Mutational analysis of a nanobody designed against holo-[acyl-carrier-protein] synthase

The target is holo-[acyl-carrier-protein] synthase from a Syntrophobacteraceae bacterium, an enzyme that attaches the phosphopantetheine arm to acyl carrier protein.

Target sequence: MIRIFQGIDLVNVDKLQRVIARHSAFVEDIYTPRERKYCMAHSSPHRHLAGRFAVKEACLKALGQGISSSGIGRVLTDIEVLSKPHGPPELILHGWAAALGKRKHIVQRTVSISHSGDYAVAMVVLVGMDPFHVSSEGF

The site is a largely helical surface that mixes charged and nonpolar side chains. The binder is a 112-residue nanobody (VHH) with three variable loops, CDR1 to CDR3.

Starting sequence: EVQLVESGGGLVQAGGSLRLSCVASGITVSGNYMAWYRQPPGNERDWVATIGSRSTYYADSVKGRFTVSRDNAKNTLYLQMNSLEPEDTATYYCWDLGRTIWGQGTLVTVSS

Co-folded model of the target and the binder:
Amino acid sequence: MIRIFQGIDLVNVDKLQRVIARHSAFVEDIYTPRERKYCMAHSSPHRHLAGRFAVKEACLKALGQGISSSGIGRVLTDIEVLSKPHGPPELILHGWAAALGKRKHIVQRTVSISHSGDYAVAMVVLVGMDPFHVSSEGF
Amino acid sequence: EVQLVESGGGLVQAGGSLRLSCVASGITVSGNYMAWYRQPPGNERDWVATIGSRSTYYADSVKGRFTVSRDNAKNTLYLQMNSLEPEDTATYYCWDLGRTIWGQGTLVTVSS
Repeated sequence: MIRIFQGIDLVNVDKLQRVIARHSAFVEDIYTPRERKYCMAHSSPHRHLAGRFAVKEACLKALGQGISSSGIGRVLTDIEVLSKPHGPPELILHGWAAALGKRKHIVQRTVSISHSGDYAVAMVVLVGMDPFHVSSEGF
Repeated sequence: EVQLVESGGGLVQAGGSLRLSCVASGITVSGNYMAWYRQPPGNERDWVATIGSRSTYYADSVKGRFTVSRDNAKNTLYLQMNSLEPEDTATYYCWDLGRTIWGQGTLVTVSS
């Protein structure tokens, strides 16, 4: 049986920038080295950071994790966004998030990011395959 | 008010070294997520190096030759540039991500 897990999140870019200004380790706590290098290499780093933050929040929602259960920045480095020259960005799960994805039998992950005005929005769709509903017709 | 002032640019021969300084006022550099960018003549600004509270990162074109650091007591960000090449000729800017501010820049010219 196929199961769908989804989340959406909207991030105000200026609000995120203010968080970064107040919390000196925020960027290093939330983003992986690859994400930081990518964002800083572009002309609007805080827009790209906001997009990735929105992905991380949307992914938590898709995994059924409340904001209170995730509470700390180190968990969000386990949800990595990898940009590709062509096509949509890739969502990579590590550590705690990867373990949770295995328990939910996630076999496909998709992510979309959009920017408009002062906001970034992301949607995450995770596709799971329930093992107790695997067809026996292949005997 | 918040200011970033770069200095230390100049004319240097290929293979030479320079150290750029960025003195901050109105903000502290300690722990802040800061970067060096450069703008070659007639081109767009390119990212050079980043320093955070516990990490540093470099563009591939400067890795191994440039080192970013800071002196918290002097509220100053540094860029040590070694083994300079003519392609390193640019105006260099420091940048503070949290405050979204640029300095005025310092010109580095590398002659062959």

All structures and effects on binding described here come from computation, and none has been measured. Residues are numbered sequentially along each chain, without an antibody numbering scheme.

In the starting design, binder Ser53, Arg54 and Ser55 of CDR2 form hydrogen bonds to target Glu28. Binder Tyr33, Trp47, Trp95 and Leu97 gather around target Met40, while binder Gly98 and Thr100 of CDR3 bond to target Gln17. Each mutant of the binder is made from, and compared with, the baseline, meaning the best design so far.

(1) Mutating arginine 54 to asparagine and tyrosine 58 to phenylalanine, both in CDR2, makes predicted binding much weaker. Arg54 hydrogen-bonds to target Glu28 and forms a salt bridge with target Asp29, whereas Tyr58 only grazes target Lys37. The mutant cannot be placed reliably on the target. Loss of a positive charge beside two acidic residues is a plausible cause, although neither mutation is tested alone.

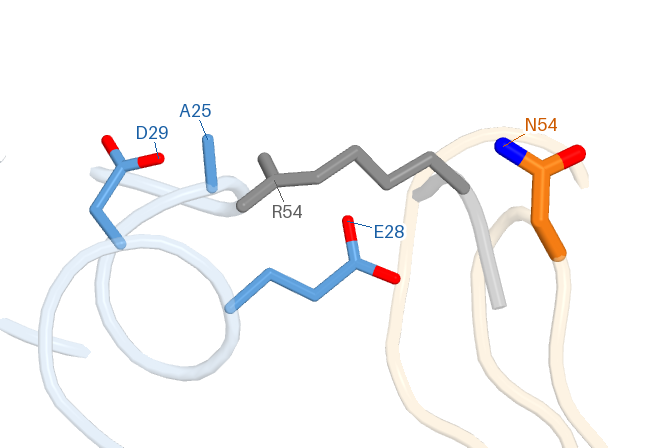
Arginine 54 to asparagine near target Glu28 and Asp29, with the old side chain in gray, the new one in orange and target residues in blue. Each close-up shows one of several predicted models, with close polar atoms joined by dashes; the text counts only contacts that most of the models share.

(2) Changing threonine 100 to leucine in CDR3 is expected to give a weaker binder. Thr100 hydrogen-bonds to target Gln17 and rests against target His46. Leucine has no hydroxyl to offer and finds no lasting contact, and the nanobody adopts a different pose. This suggests that a purely nonpolar side chain suits these polar neighbours poorly.

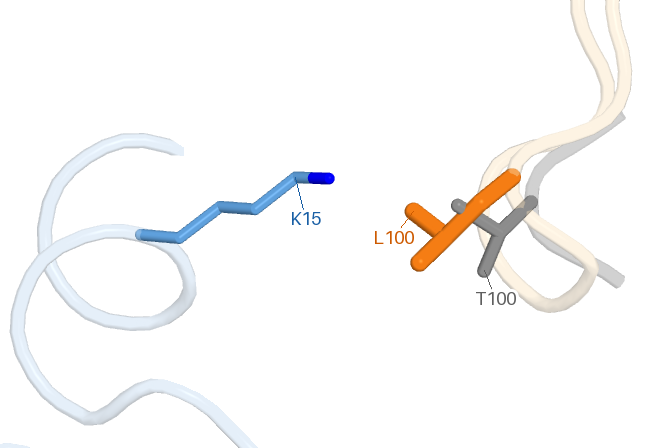
Threonine 100 to leucine, with the old binder laid onto the new pose and target Lys15 shown.

(3) With tyrosine 33 to phenylalanine in CDR1, predicted binding is much weaker. The mutation removes only a hydroxyl, and both rings lie against target Val27, Glu28, Arg36 and Met40. The contacts do not explain the loss.

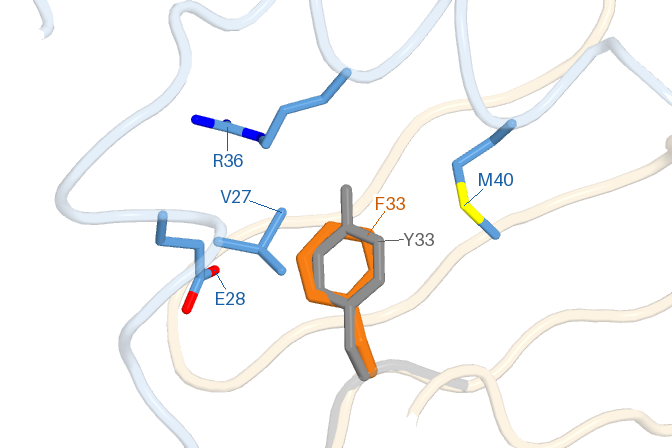
Tyrosine 33 to phenylalanine, with target Val27, Glu28, Arg36 and Met40.

(4) Combining tyrosine 33 to threonine with serine 55 to alanine leaves predicted binding about the same, and the baseline stands. Thr33 gives up the packing of the ring and merely brushes target Ser24. Ala55 loses the side-chain hydrogen bond to target Glu28 but keeps the one from its backbone. The ring and the serine hydroxyl thus appear dispensable together, though the mutations may offset each other.

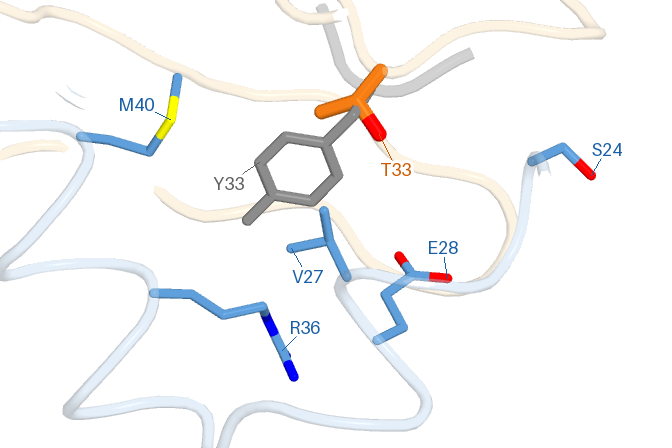
Tyrosine 33 to threonine, with target Ser24, Val27, Glu28, Arg36 and Met40.

(5) The mutant carrying tyrosine 57 to phenylalanine in CDR2 and glycine 98 to glutamine in CDR3 is expected to be a much weaker binder. Tyr57 lies against target Pro33 and Arg36 and hydrogen-bonds to the latter, while Phe57 contacts target Lys37 instead. Gln98 loses the glycine's backbone bond to target Gln17 and only skims the nearby surface. The loop may need glycine's small size or flexibility, but the two effects are not separated here.

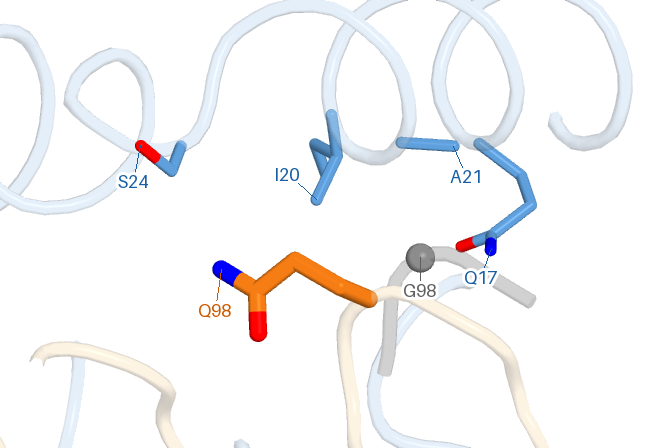
Glycine 98 to glutamine, with target Gln17, Ile20, Ala21 and Ser24.

(6) Pairing tyrosine 33 to asparagine with tyrosine 57 to phenylalanine makes predicted binding stronger, and both mutations enter the baseline. Asn33 trades aromatic packing for a hydrogen bond to the backbone of target Ser24, a role that suits a short amide. Phe57 lies against target Arg36, Lys37 and Met40, and although it cannot hydrogen-bond to target Arg36, binder Ser55 now does. Since Phe57 is acceptable here, Gln98 becomes the likelier cause of the loss in mutant 5.

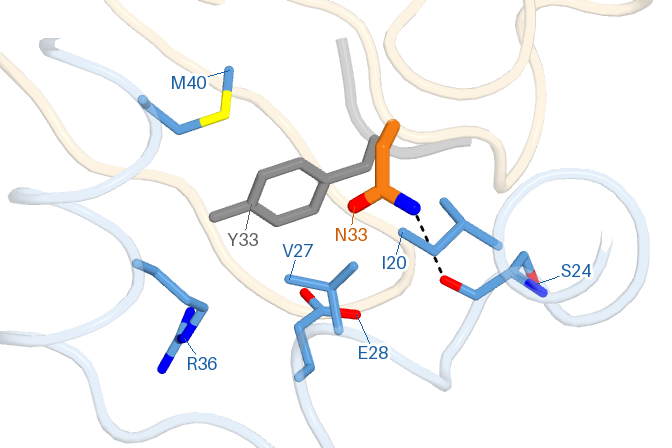
Tyrosine 33 to asparagine, with target Ser24, Val27, Glu28, Arg36 and Met40.

(7) After mutation of glycine 31 to alanine in CDR1 and arginine 54 to tyrosine, predicted binding is much weaker. Gly31 has only a glancing contact with target Ser24, whereas Arg54 engages target Glu28 and Asp29. No dependable pose emerges for the mutant. As in mutant 1, a neutral residue cannot supply the salt bridge, but a second mutation again shares the possible blame.

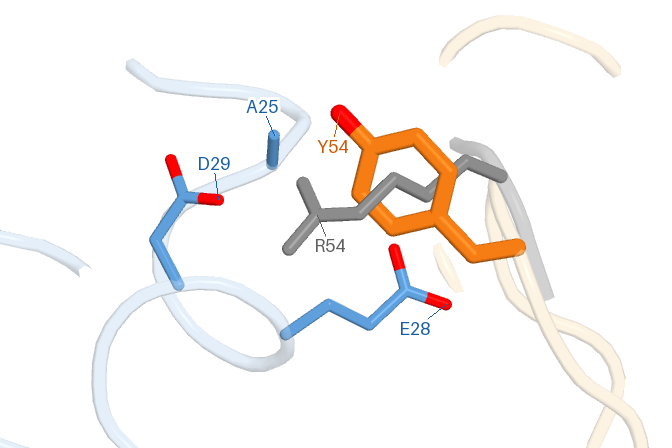
Arginine 54 to tyrosine, with target Ala25, Glu28 and Asp29.

(8) Glycine 31 to aspartate together with serine 55 to arginine is expected to yield a much weaker binder. In the baseline, the small Ser55 hydrogen-bonds to both target Glu28 and target Arg36. Arginine could crowd this space and repel target Arg36. The mutant's placement is too uncertain to confirm this, and the new charge on Asp31 may also contribute.

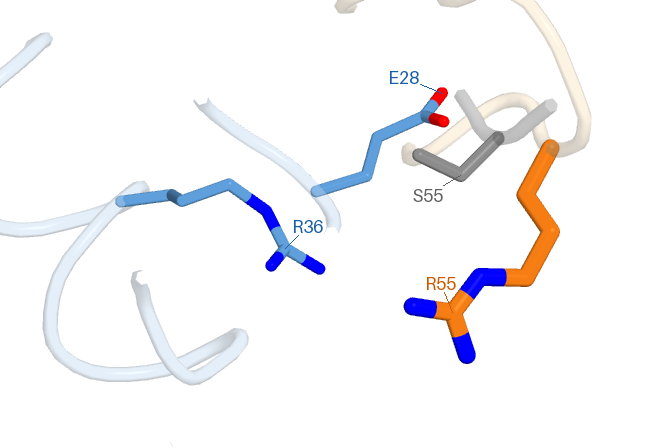
Serine 55 to arginine, with target Glu28 and Arg36.

(9) Reverting asparagine 33 to tyrosine while changing serine 53 to arginine gives much weaker predicted binding. The mutations remove the amide that bonds to target Ser24 and a compact residue that fits against target Ser24 and bonds to target Glu28. No credible complex results. Because the starting design accommodates Tyr33, the bulk of Arg53 is the more likely problem, although it is not isolated.

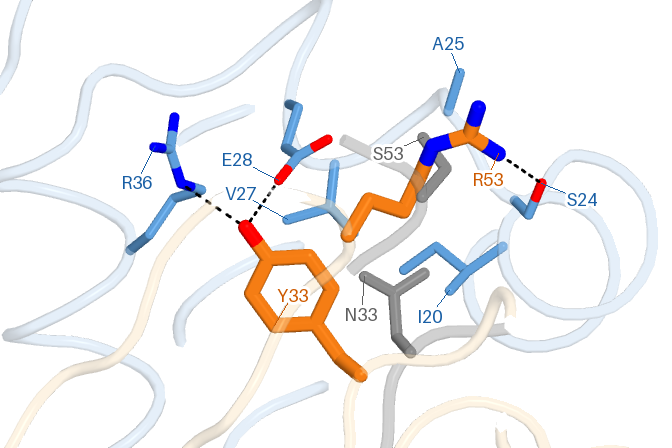
Serine 53 to arginine and asparagine 33 to tyrosine, with target Ser24, Val27, Glu28 and Arg36.

(10) The single mutation of threonine 100 to asparagine is expected to make a stronger binder, and it joins Asn33 and Phe57 in the baseline. By this stage Thr100 only grazes target Gln17 and His46. Asn100 settles against target His46, and binder Trp95 gains contact with the same histidine. Given the earlier result with leucine, a compact polar amide seems to suit this position, perhaps by helping CDR3 close around the ring.

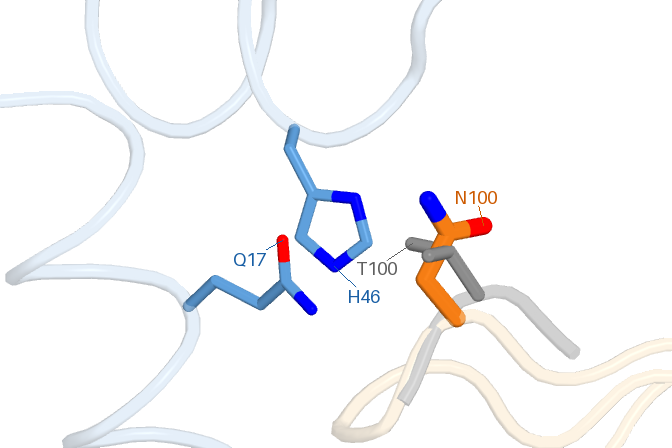
Threonine 100 to asparagine, with target Gln17 and His46.

(11) Mutating asparagine 32 to alanine in CDR1 leaves predicted binding essentially unchanged, and the mutation is not kept. Asn32 makes a marginal contact with target Ser24, and Ala32 has no consistent partner. The amide apparently adds little to the interface.

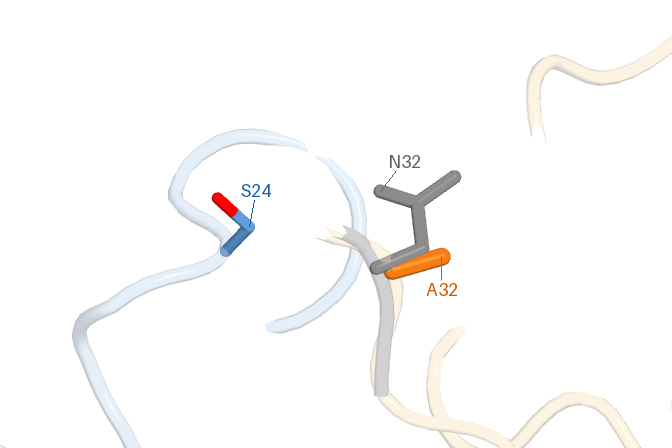
Asparagine 32 to alanine, with target Ser24.

(12) With serine 53 to threonine, the mutant is expected to bind about as well as the baseline, which is retained. Threonine preserves the packing against target Ser24 and both the backbone and side-chain hydrogen bonds to target Glu28. Its hydroxyl can do the same work as serine's, and there seems to be room for the extra methyl group.

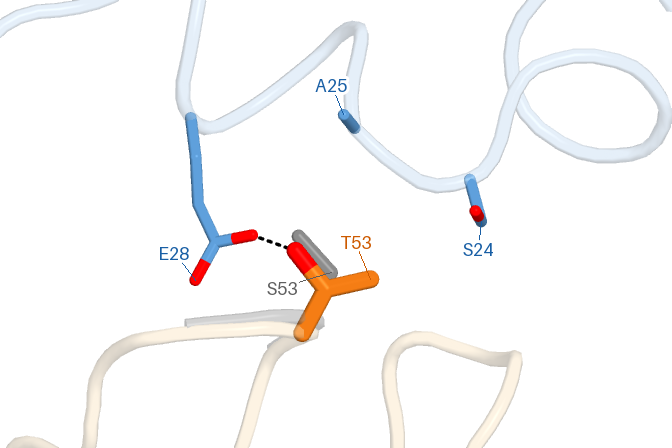
Serine 53 to threonine, with target Ser24, Ala25 and Glu28.

(13) Changing arginine 99 to leucine in CDR3 has no appreciable effect on predicted binding, so Arg99 stays. The arginine rests on target Ala21, while leucine lightly touches target Gln17 and Ala21. Unlike binder Arg54, this arginine forms no salt bridge with the target, which may explain why its charge can be spared.

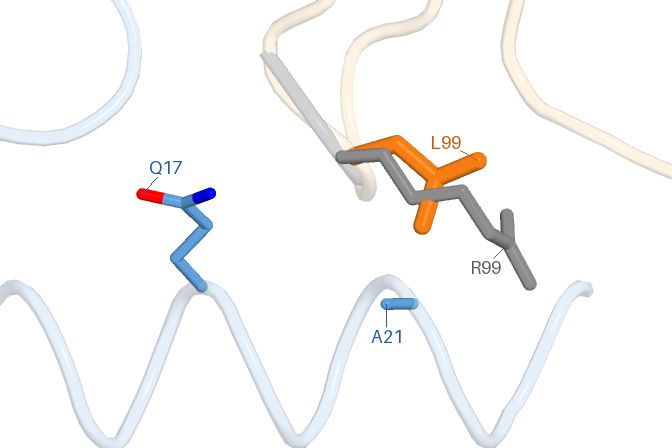
Arginine 99 to leucine, with target Gln17 and Ala21.

(14) For serine 53 to asparagine, predicted binding is about level with the baseline, and serine is kept. Asn53 loses the side-chain bond to target Glu28 but retains the backbone bond. It also hydrogen-bonds to target Ser24 and extends its packing to target Ala25. The new contacts plausibly compensate for the lost one.

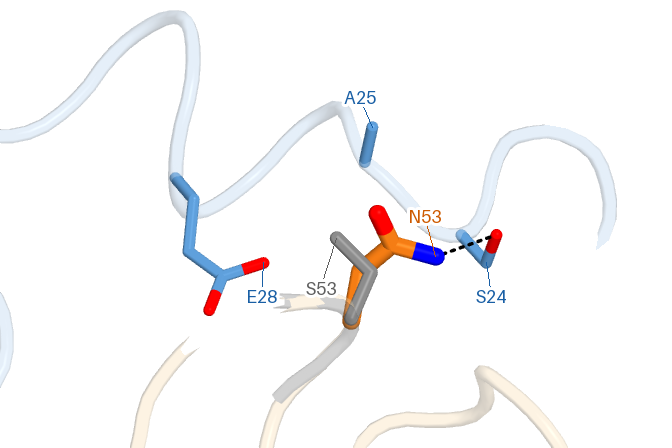
Serine 53 to asparagine, with target Ser24, Ala25 and Glu28.

(15) Asparagine 32 to alanine combined with phenylalanine 57 to tyrosine is expected to give a comparable binder, and neither mutation is adopted. Ala32 again loses a faint contact with target Ser24. Tyr57 covers target Arg36, Lys37 and Met40 as phenylalanine does, and binder Ser55 gains packing against target Glu28. Since Ala32 alone is neutral, either ring appears to serve. This points to Asn33 as the source of the gain in mutant 6, although the backgrounds differ.

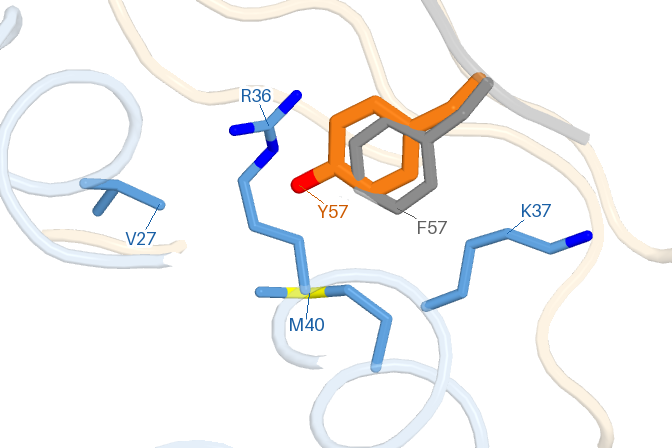
Phenylalanine 57 to tyrosine, with target Arg36, Lys37 and Met40.

(16) Mutation of glycine 52 to arginine in CDR2 makes predicted binding much weaker. Gly52 scarcely contacts target Glu28, but it directly precedes the binder residues that surround that carboxylate. The mutant has no reliable pose. A long, charged side chain probably cannot fit here without distorting the loop or displacing it from the target.

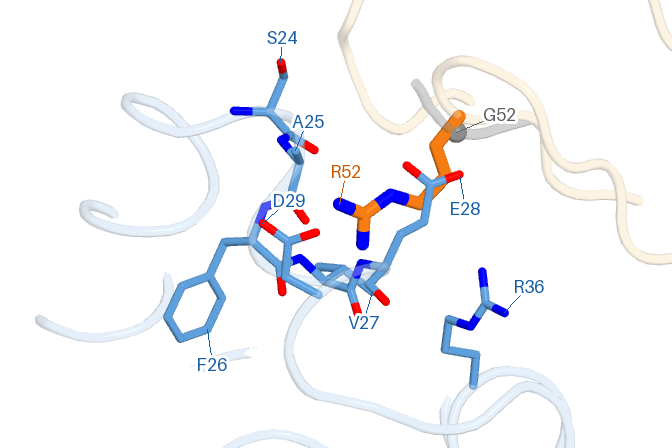
Glycine 52 to arginine, with the mutant laid onto the earlier design's pose near target Ser24 to Asp29 and Arg36.

(17) The mutant with arginine 54 to lysine and leucine 97 to tyrosine is expected to be a much weaker binder. In CDR3, Leu97 nestles among target Ile20, Met40, His46 and Leu49, and its backbone bonds to that histidine. Tyrosine may be too large or polar for this mostly nonpolar patch. Lysine keeps the charge facing target Glu28 and Asp29 but lacks arginine's broad hydrogen-bonding group. The complex cannot be modelled with confidence, and either mutation could be responsible.

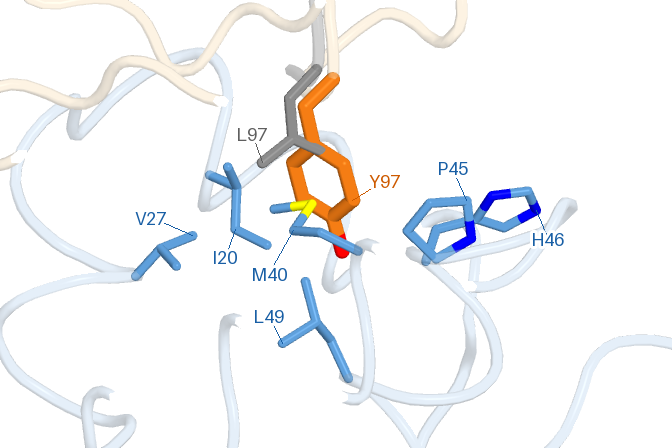
Leucine 97 to tyrosine, with target Ile20, Met40, His46 and Leu49.

The best design overall is mutant 10, which carries tyrosine 33 to asparagine, tyrosine 57 to phenylalanine and threonine 100 to asparagine. Its predicted binding is much stronger than that of the starting design, and its interface is modelled with confidence.

Final sequence: EVQLVESGGGLVQAGGSLRLSCVASGITVSGNNMAWYRQPPGNERDWVATIGSRSTFYADSVKGRFTVSRDNAKNTLYLQMNSLEPEDTATYYCWDLGRNIWGQGTLVTVSS

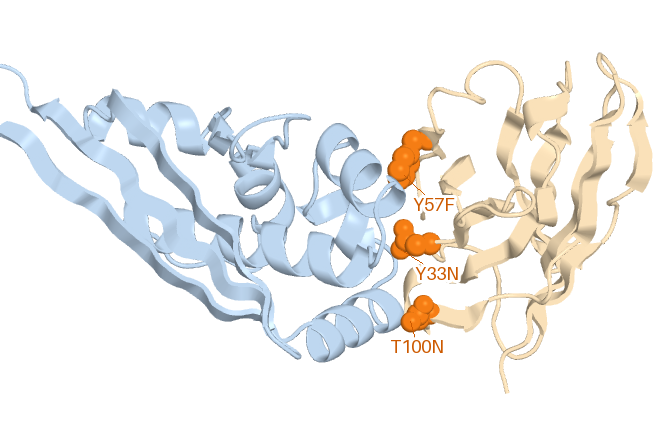
The final complex, with the target in pale blue, the binder in pale orange and side chains that differ from the start as orange spheres.

For this target, the predictions favor a CDR2 whose backbone at positions 53 to 55 hydrogen-bonds to target Glu28. That loop is best served by glycine at 52, a small polar residue at 53 (serine, threonine or asparagine), arginine at 54 to pair with target Asp29, and a small residue such as serine at 55. Around target Met40, the favored binder presents Trp47, Thr50, Trp95, Leu97 and either phenylalanine or tyrosine at 57. From the framework, Tyr37 bonds to the backbone of target Met40 and Asp60 pairs with target Lys37, though neither is tested by mutation.

The predictions also favor asparagine at binder position 33, reaching the backbone of target Ser24, and at 100, resting on target His46, while positions 32 and 99 tolerate the replacements tried. They argue against arginine at 52 and, in the starting background, phenylalanine at 33 and leucine at 100. With less certainty, because the evidence comes from paired mutations, they discourage placing arginine at 53 or 55, replacing Arg54, and enlarging Gly31, Leu97 or Gly98.